Side-chain changes in an antibody against a fungal FCP1 homology domain

The target is an FCP1 homology domain-containing protein from Dikarya: MVEVILNGRSMLYHVYKRPFVDYFLRKVSGWYTLVIFTASMQEYADPVIDWLDGGRGLFSRRFFRESCTQQQGGSYSKDLALVDEDLRRICLIDNSPISYSNHPANGIPIEGWISDPSDEALLDLLPVLDSLRFATDVRRILGIRGF

The starting antibody Fv, with each chain numbered sequentially: VH: QVQLVQSGAEVKKPGASVKVSCKASGYTSRKDYNSWVRQAPGQGLEWMGVILFFFYTKYAQKLQGRVTMTTDTSTSTAYMELRSLRSDDTAVYYCARGKYSYIDVWGQGTTVTVSS VL: DIQMTQSPSSLSASVGDRVTITCRASEDIFRILSWYQQKPGKAPKLLIYAASKLHTGVPSRFSGSGSGTDFTLTISSLQPEDFATYYCQQFDDGLTFGQGTKLEIK

In silico complex, binder last:
């Protein structure tokens, strides 16, 4: 359970980890500088991010809803130029294509997850992420159909 | 169902090179690891290396400098070349495919014999 | 490269026996470990992945357990077709195998 404090009131939420998320974060933190970019409000997101982090200092920066651009229909896009102007070596893993619509060649899609304990989607990303460490421009690799 | 069909047996002399091919048929995924594994007579399995896509490779430390792995995506064929052959390179060479956490498809094996 | 050490190197057992084979990693590999069965003259066959998940078509008498550095393959009641060599393989960094455990009929 994770405690969220909103306007001075404590709330408790049941939060579940996607299968292999702790292993995934351990591997990619050794390969990449990690950034959280979420359309959630900071007050909701921070307790969850802190729980995932477990005091390890995994995430170098955090961007929340105020850093997103609201699109027609209420969806949010995430401007990766806020993270780094040099888009050659940045990618965004997101279950919503609208999130990376400003930079489609930098997006890595993943299916959303709620509860399936047999889910291996995070492991399935590792081969691509492992190989992208050595690409001079990730957009050349991610732009190839069949990813 | 993916099937891996390897090139035929080879007999080589010390100092030569060998290049084994591995053609995938059926459904294939660019996200799969392509590994090479060898087994000397009466010995255990030895991982040789892995290639992802056409450019990312990682080789076993023992073989670094003597091995090259490549792929040809247009023909769905992986290649492993081992240079400067020695008698202790005599083995069955397997190509293999799988996900990050397992190998589930193996080729039939290619016997390479290195003798003077 | 991460070193994988299997115990025992060989084992004699009878049909119906329960056997346990262990595999130790030189570093923490979480649960990213597979078990394989190999019969003479054949390619290896996947039994267990992610330390404990049974691959499709593998009999339920096979089970795997462990996390971190210490892993176990268990066969609850040996059958005649189970006499083979068994290998563990880690997938955390590189793809190294244990040296194998030969399971022989007693």
């Amino acid at each position: 359970m994770v405690e969220v404090i909103l306007n001075g009131r404590s709330m408790l939420y049941h939060v579940y980890k996607r299968p292999f998320v702790d292993y995934f974060l351990r591997k990619v933190s050794g390969w990449y500088t990690l950034v959280i970019f979420t359309a959630s409000m900071q007050e909701y997101a921070d307790p969850v991010i802190d729980w995932l982090d477990g005091g390890r200092g995994l995430f170098s920066r955090r961007f929340f809803r105020e850093s997103c651009t609201q699109q027609q229909g209420g969806s949010y896009s995430k401007d990766l130029a806020l993270v780094d102007e040099d888009l050659r070596r940045i990618c965004l893993i997101d279950n919503s294509p609208i999130s990376y619509s400003n930079h489609p060649a930098n997006g890595i899609p993943i299916e959303g997850w709620i509860s399936d304990p047999s889910d291996e989607a995070l492991l399935d990303l590792l081969p691509v992420l492992d190989s992208l460490r050595f690409a001079t421009d990730v957009r050349r690799i991610l732009g190839i159909r069949g990813f | 169902q993916v099937q891996l069909v390897q090139s035929g047996a080879e007999v080589k002399k010390p100092g030569a090179s060998v290049k084994v091919s591995c053609k995938a048929s059926g459904y294939t995924s660019r996200k799969d690891y392509n590994s090479w594994v060898r087994q000397a007579p009466g010995q255990g399995l030895e991982w040789m290396g892995v290639i992802l896509f056409f450019f990312y490779t990682k080789y076993a430390q023992k073989l670094q400098g003597r091995v090259t792995m490549t792929t040809d995506t247009s023909t769905s064929t992986a290649y492993m070349e081992l240079r400067s052959l020695r008698s202790d390179d005599t083995a069955v060479y397997y190509c293999a495919r799988g996900k990050y956490s397992y190998i589930d498809v193996w080729g039939q094996g290619t016997t390479v014999t290195v003798s003077s | 490269d991460i070193q994988m050490t299997q115990s025992p190197s060989s084992l004699s057992a009878s049909v119906g026996d329960r056997v346990t084979i262990t595999c130790r990693a030189s570093e923490d590999i979480f649960r990213i470990l597979s078990w394989y069965q190999q019969k003479p003259g054949k390619a290896p066959k996947l039994l267990i992945y992610a330390a404990s998940k049974l691959h499709t078509g593998v009999p339920s008498r096979f089970s795997g357990s462990g996390s971190g550095t210490d892993f176990t393959l268990t066969i609850s009641s040996l059958q005649p077709e189970d006499f083979a060599t068994y290998y563990c393989q880690q997938f955390d960094d590189g793809l190294t195998f244990g040296q194998g455990t030969k399971l022989e009929i007693k």

Nothing here was tested in a lab, so all structures and effects on binding are a model's predictions.

The first variant changes F to A at light-chain position 30, in CDR-L1, and predicted affinity falls. The phenylalanine lies against target F20 and Y23, whereas alanine reaches only Y23. Nearby, light-chain D28 loses its salt bridge to target R26. A methyl group probably covers too little of this aromatic patch, and the starting design stays in place.

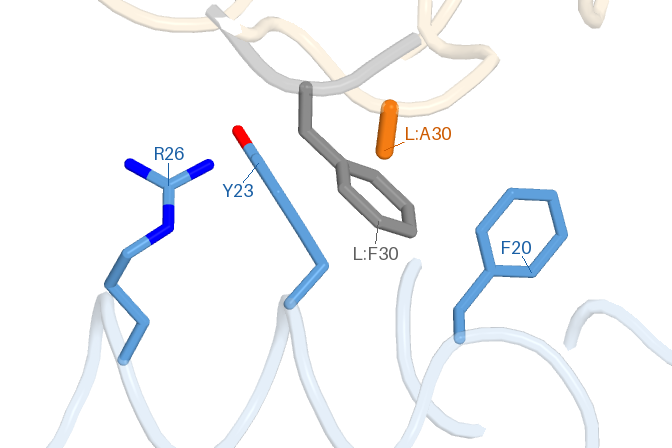
Light-chain F to A at position 30 beside target F20, Y23 and R26, with the old side chain gray, the new one orange and target residues blue. These views use one predicted model apiece and draw its polar contacts as dashes; the description keeps to bonds found in a majority of the models.

Changing Y to V at heavy-chain position 100 together with D to E at light-chain position 92 makes the antibody much less likely to bind, by the model. Both original CDR3 residues hydrogen-bond to target Y23. Heavy-chain Y100 also rests on target L123, L126 and P127, and light-chain D92 forms salt bridges with target R26 and K27. Valine lacks the ring and hydroxyl, while glutamate carries its charge farther out. The variant cannot be placed reliably on the target, so I cannot divide the blame. Neither change is kept.

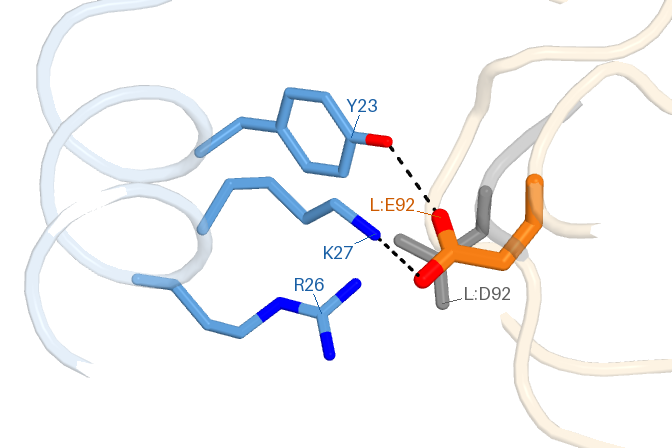
Light-chain D to E at position 92, with target Y23, R26 and K27.

With R to E at heavy-chain position 30, in CDR-H1, predicted affinity is about the same. Arginine donates a hydrogen bond to the backbone of target R145, while glutamate only grazes target I144 and R145. That bond seems to be worth little, since even a charge reversal is tolerated. Arginine stays.

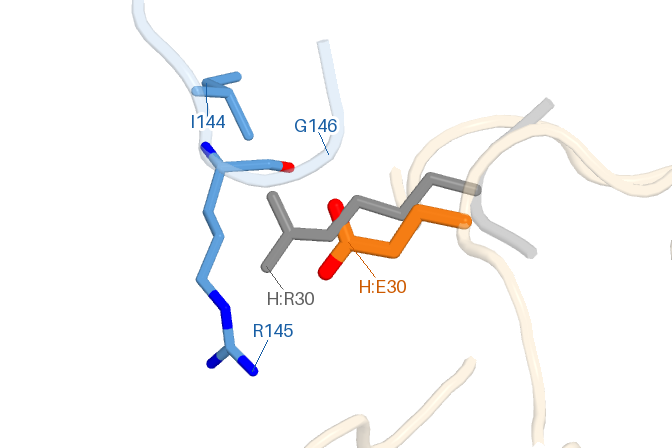
Heavy-chain R to E at position 30, with target I144, R145 and G146.

Next come Y to L at heavy-chain position 56 and F to W at light-chain position 30, and the pair is predicted to bind more weakly. In CDR-H2, the tyrosine hydrogen-bonds to target D130 and lies across D130, S131 and F134. Leucine manages only a brush with target S131. Tryptophan keeps the phenylalanine's contacts with target F20 and Y23, which makes the tyrosine's removal the likelier cause, though the two are not separated here. Both changes are dropped.

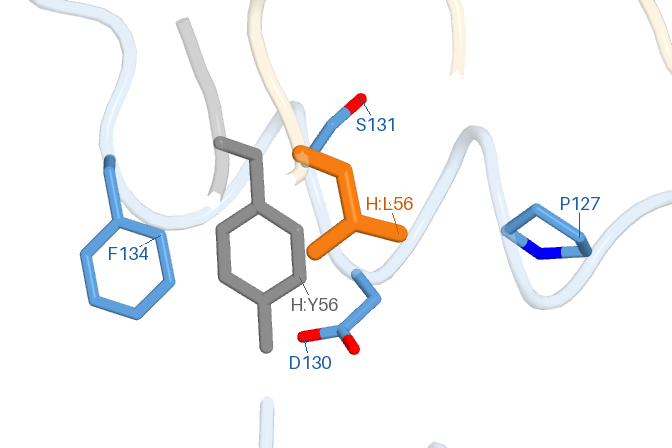
Heavy-chain Y to L at position 56, with target P127, D130, S131 and F134.

Two light-chain changes, R to E at position 31 and L to Y at position 95, give a variant whose predicted affinity is higher. In CDR-L1, glutamate settles against target F20, which arginine hardly reached. Light-chain F30 picks up target D22 and R26, although light-chain D28 loses its salt bridge to R26. Position 95, in CDR-L3, has no lasting target contact with either residue. The loop may simply sit better on the target, but an indirect effect of the tyrosine is also possible. Both changes enter the best design so far.

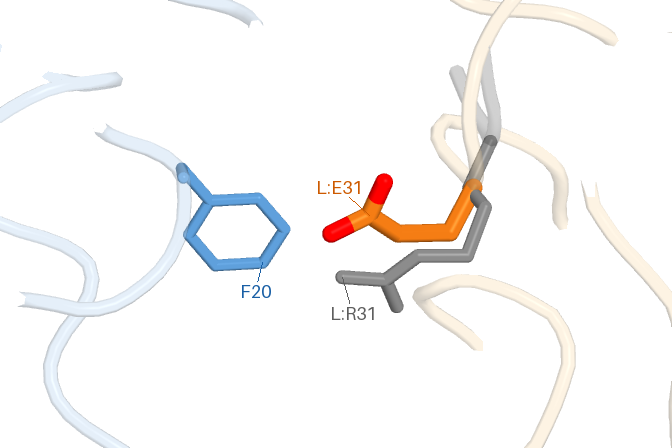
Light-chain R to E at position 31, with target F20.

Predicted affinity falls sharply with I to Y at light-chain position 32. Tyrosine touches target F20 and Y23, just as isoleucine does, but neighboring light-chain E31 comes off F20. That alone hardly explains so large a drop. My guess is that the space suits a compact, branched side chain and a ring crowds the loop. The change is discarded.

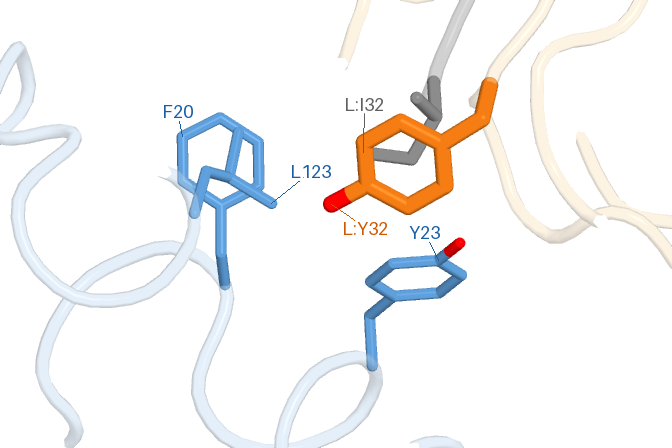
Light-chain I to Y at position 32, with target F20, Y23 and L123.

At the same light-chain position 32, I to K leaves the antibody far less likely to bind, by the model. No dependable pose emerges, so there are no new contacts to read. Isoleucine offers target F20 and Y23 a nonpolar surface, and burying a charged amine there would probably be costly. Isoleucine remains.

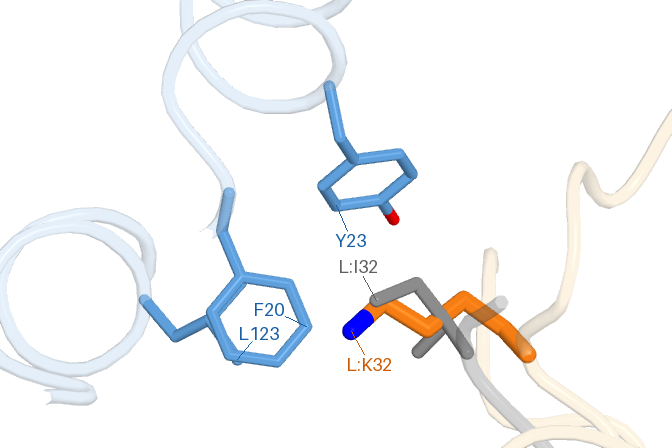
Light-chain I to K at position 32, with target F20, Y23 and L123.

Changing Y to F at heavy-chain position 33, in CDR-H1, leaves predicted affinity essentially unchanged. Either ring rests on target P127, so the hydroxyl appears dispensable. The best design so far keeps its tyrosine.

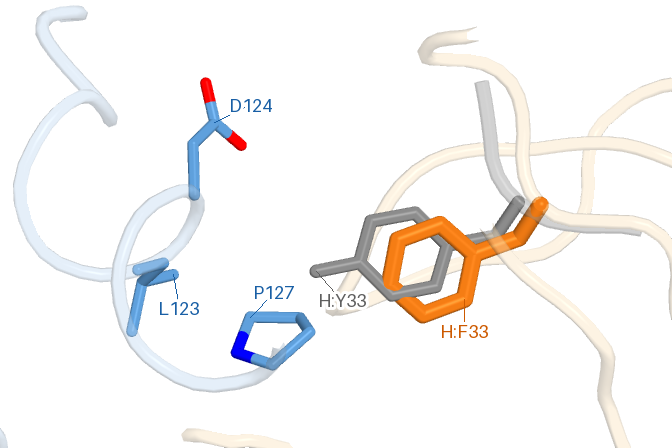
Heavy-chain Y to F at position 33, with target L123, D124 and P127.

For F to R at light-chain position 91, in CDR-L3, predicted affinity again holds level. Phenylalanine only skims target Y23, and arginine makes no consistent contact. Heavy-chain F55 also loses touch with target F147, at no evident cost. Position 91 probably lies too far from the target to matter much, and the change is not adopted.

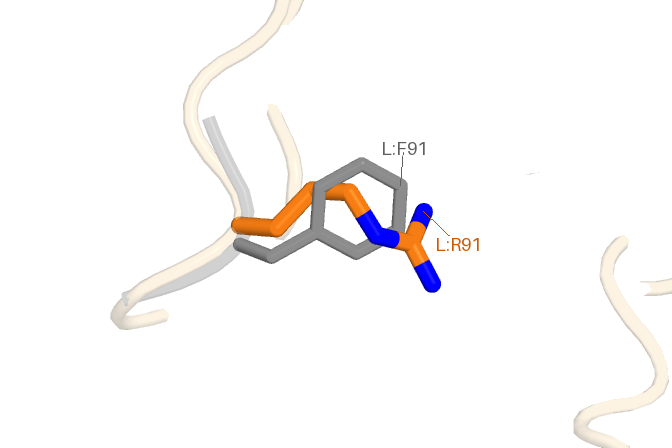
Light-chain F to R at position 91, with no target residue close enough to draw.

A variant with Y to I at heavy-chain position 56 is predicted to bind more weakly. In the best design so far, the tyrosine lies against target P127 and D130. Isoleucine touches S131 instead, and neighboring heavy-chain F55 loses target S131 and F147. Taken with the leucine variant, this suggests that an aliphatic side chain cannot replace the reach and flat face of the tyrosine, which stays.

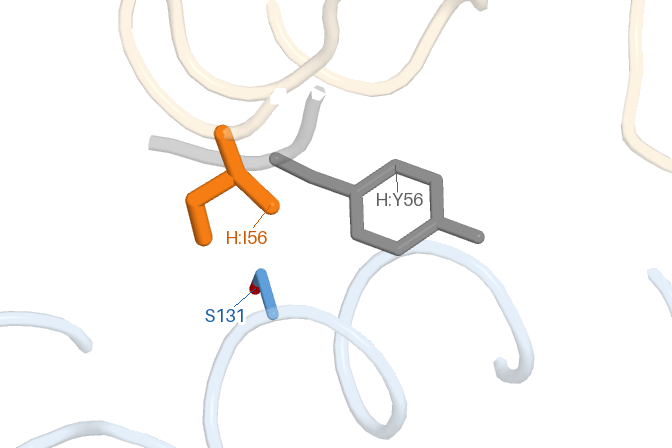
Heavy-chain Y to I at position 56, with target S131 and the old binder laid onto the new pose.

F to L at heavy-chain position 54, in CDR-H2, makes no appreciable difference to predicted affinity. By now the phenylalanine is only in glancing contact with target I144, and leucine holds no contact, so there was apparently little to lose. Phenylalanine is retained.

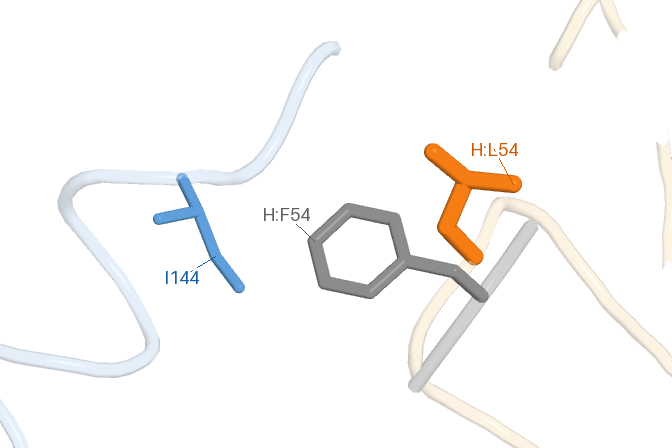
Heavy-chain F to L at position 54, with target I144.

When K to G at heavy-chain position 58 is combined with A to G at light-chain position 50, predicted affinity is much lower. The lysine, in CDR-H2, only just reaches target D130, while the alanine, in CDR-L2, sits against target F20. Neither glycine keeps a contact. Losing a well-placed methyl could matter, and glycines can also loosen loops, but either change could be responsible. Both are set aside.

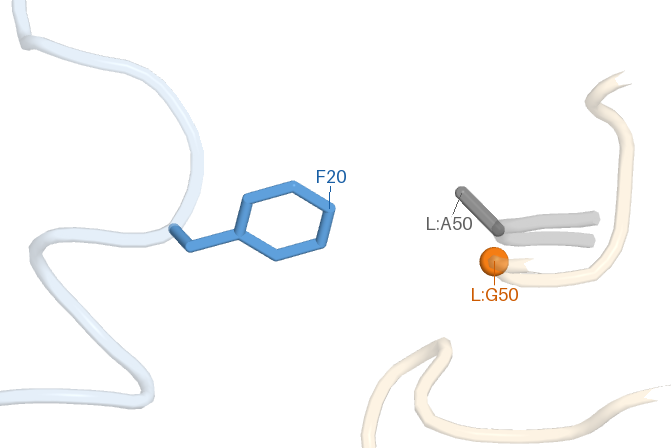
Light-chain A to G at position 50, with target F20.

With K to R at light-chain position 53, in CDR-L2, predicted affinity rises. The lysine hydrogen-bonds to the backbone of target P117. Arginine bonds to the backbone of target P117, S118 and D119, forms a salt bridge with E120, and leans on F20 and S118. Its broad guanidinium group can serve several acceptors at once, which likely suits this acidic loop. Light-chain Y49 also gains a hydrogen bond to target E120, and heavy-chain K31 meets target F147 as heavy-chain F55 leaves it. This becomes the best design so far.

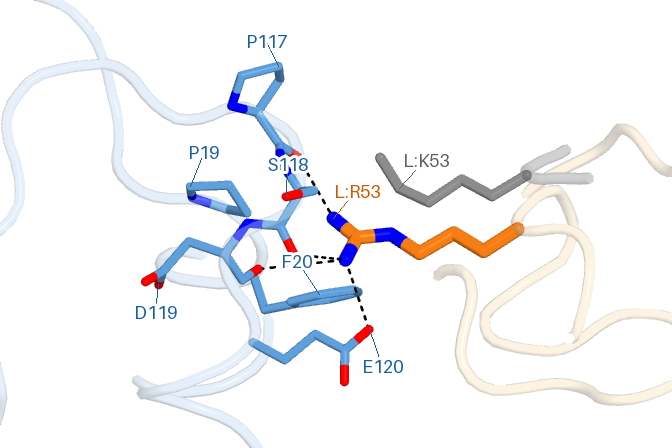
Light-chain K to R at position 53, with target P19, F20, P117, S118, D119 and E120.

Going from R to T at light-chain position 53 lowers predicted affinity. Threonine keeps none of the arginine's contacts, presumably because it is short and uncharged. Across the interface, heavy-chain Y56 gains target P127, but heavy-chain K31 and F55 lose contacts, hinting that the whole antibody shifts. Arginine is carried forward.

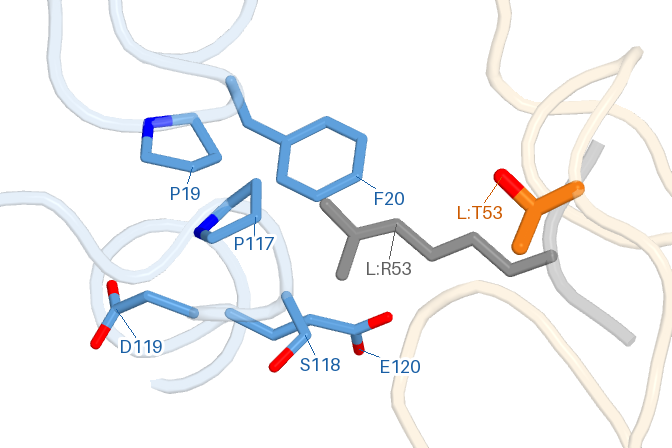
Light-chain R to T at position 53, with target P19, F20, P117, S118, D119 and E120.

The variant with S to P at heavy-chain position 101, in CDR-H3, is predicted to bind more tightly. Serine is at the edge of contact with target L123, whereas proline's nonpolar ring sits against it and may also stiffen the loop. Heavy-chain K58 gains a salt bridge to target D130. Heavy-chain Y33 comes off target P127, and heavy-chain Y100 stops packing against target Y23 while still hydrogen-bonding to it. Proline joins the best design so far.

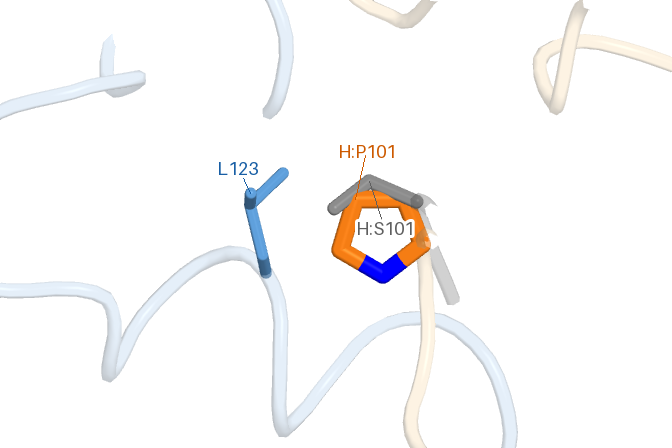
Heavy-chain S to P at position 101, with target L123.

Pairing K to R at heavy-chain position 58 with I to F at light-chain position 32 sends predicted affinity steeply down. Arginine does not hold the lysine's salt bridge to target D130. Phenylalanine keeps target Y23 but loses F20, and light-chain D28, F30 and E31 each lose a contact too. This fits the idea that a ring at position 32 disturbs CDR-L1, though the arginine may share the blame. Neither is kept.

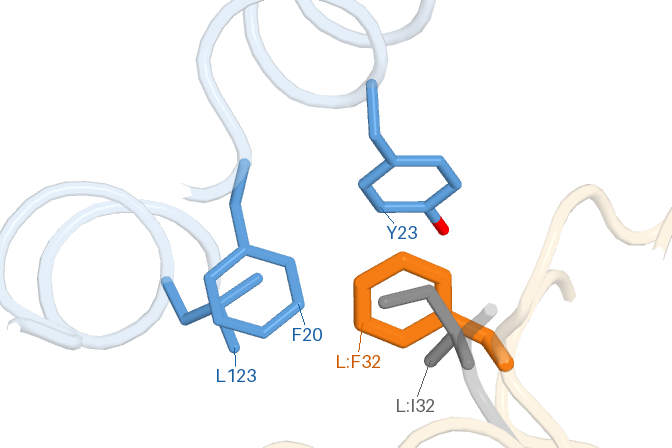
Light-chain I to F at position 32, with target F20, Y23 and L123.

In the light chain, F to Q at position 30 plus Y to F at framework position 49 gives lower predicted affinity. Glutamine stays against target Y23 and R26 and adds a hydrogen bond to R26, but gives up D22, while light-chain I32 slips off target F20. Phenylalanine at 49 still touches target E120 but has no hydroxyl to bond with it. Either loss could explain the result, and both changes are dropped.

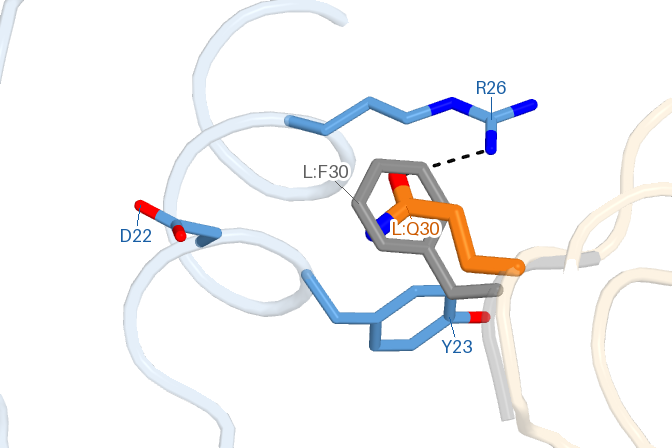
Light-chain F to Q at position 30, with target D22, Y23 and R26.

The overall best design carries R to E at 31, K to R at 53 and L to Y at 95 in the light chain, plus S to P at 101 in the heavy chain. Its predicted affinity is much higher than the starting design's, and its interface is modelled with confidence.

Its sequence is: VH: QVQLVQSGAEVKKPGASVKVSCKASGYTSRKDYNSWVRQAPGQGLEWMGVILFFFYTKYAQKLQGRVTMTTDTSTSTAYMELRSLRSDDTAVYYCARGKYPYIDVWGQGTTVTVSS VL: DIQMTQSPSSLSASVGDRVTITCRASEDIFEILSWYQQKPGKAPKLLIYAASRLHTGVPSRFSGSGSGTDFTLTISSLQPEDFATYYCQQFDDGYTFGQGTKLEIK

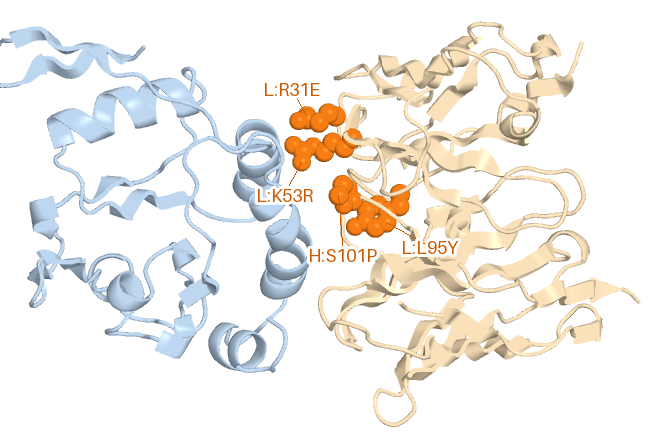
The whole final complex, with the target pale blue, the binder pale orange and side chains that differ from the start as orange spheres.

For this target, the predictions favor close nonpolar cover of F20 and Y23, from a compact isoleucine at light-chain 32 and a phenylalanine at light-chain 30. They favor arginine at light-chain 53 for the target loop from P117 to E120, proline at heavy-chain 101 against target L123, and tyrosine at heavy-chain 56 near target D130. Heavy-chain Y100 and light-chain D92, which hydrogen-bond to target Y23, also look worth keeping, as do heavy-chain K58 and light-chain Y49 and A50, though these were only changed in pairs. Light-chain E31 and Y95 likewise earn their place only as a pair.

Heavy-chain 30, 33 and 54 and light-chain 91 each tolerate the replacement tried. What the predictions disfavor is a ring or a positive charge at light-chain 32, a small side chain at light-chain 30 or 53, and an aliphatic substitute for the tyrosine at heavy-chain 56.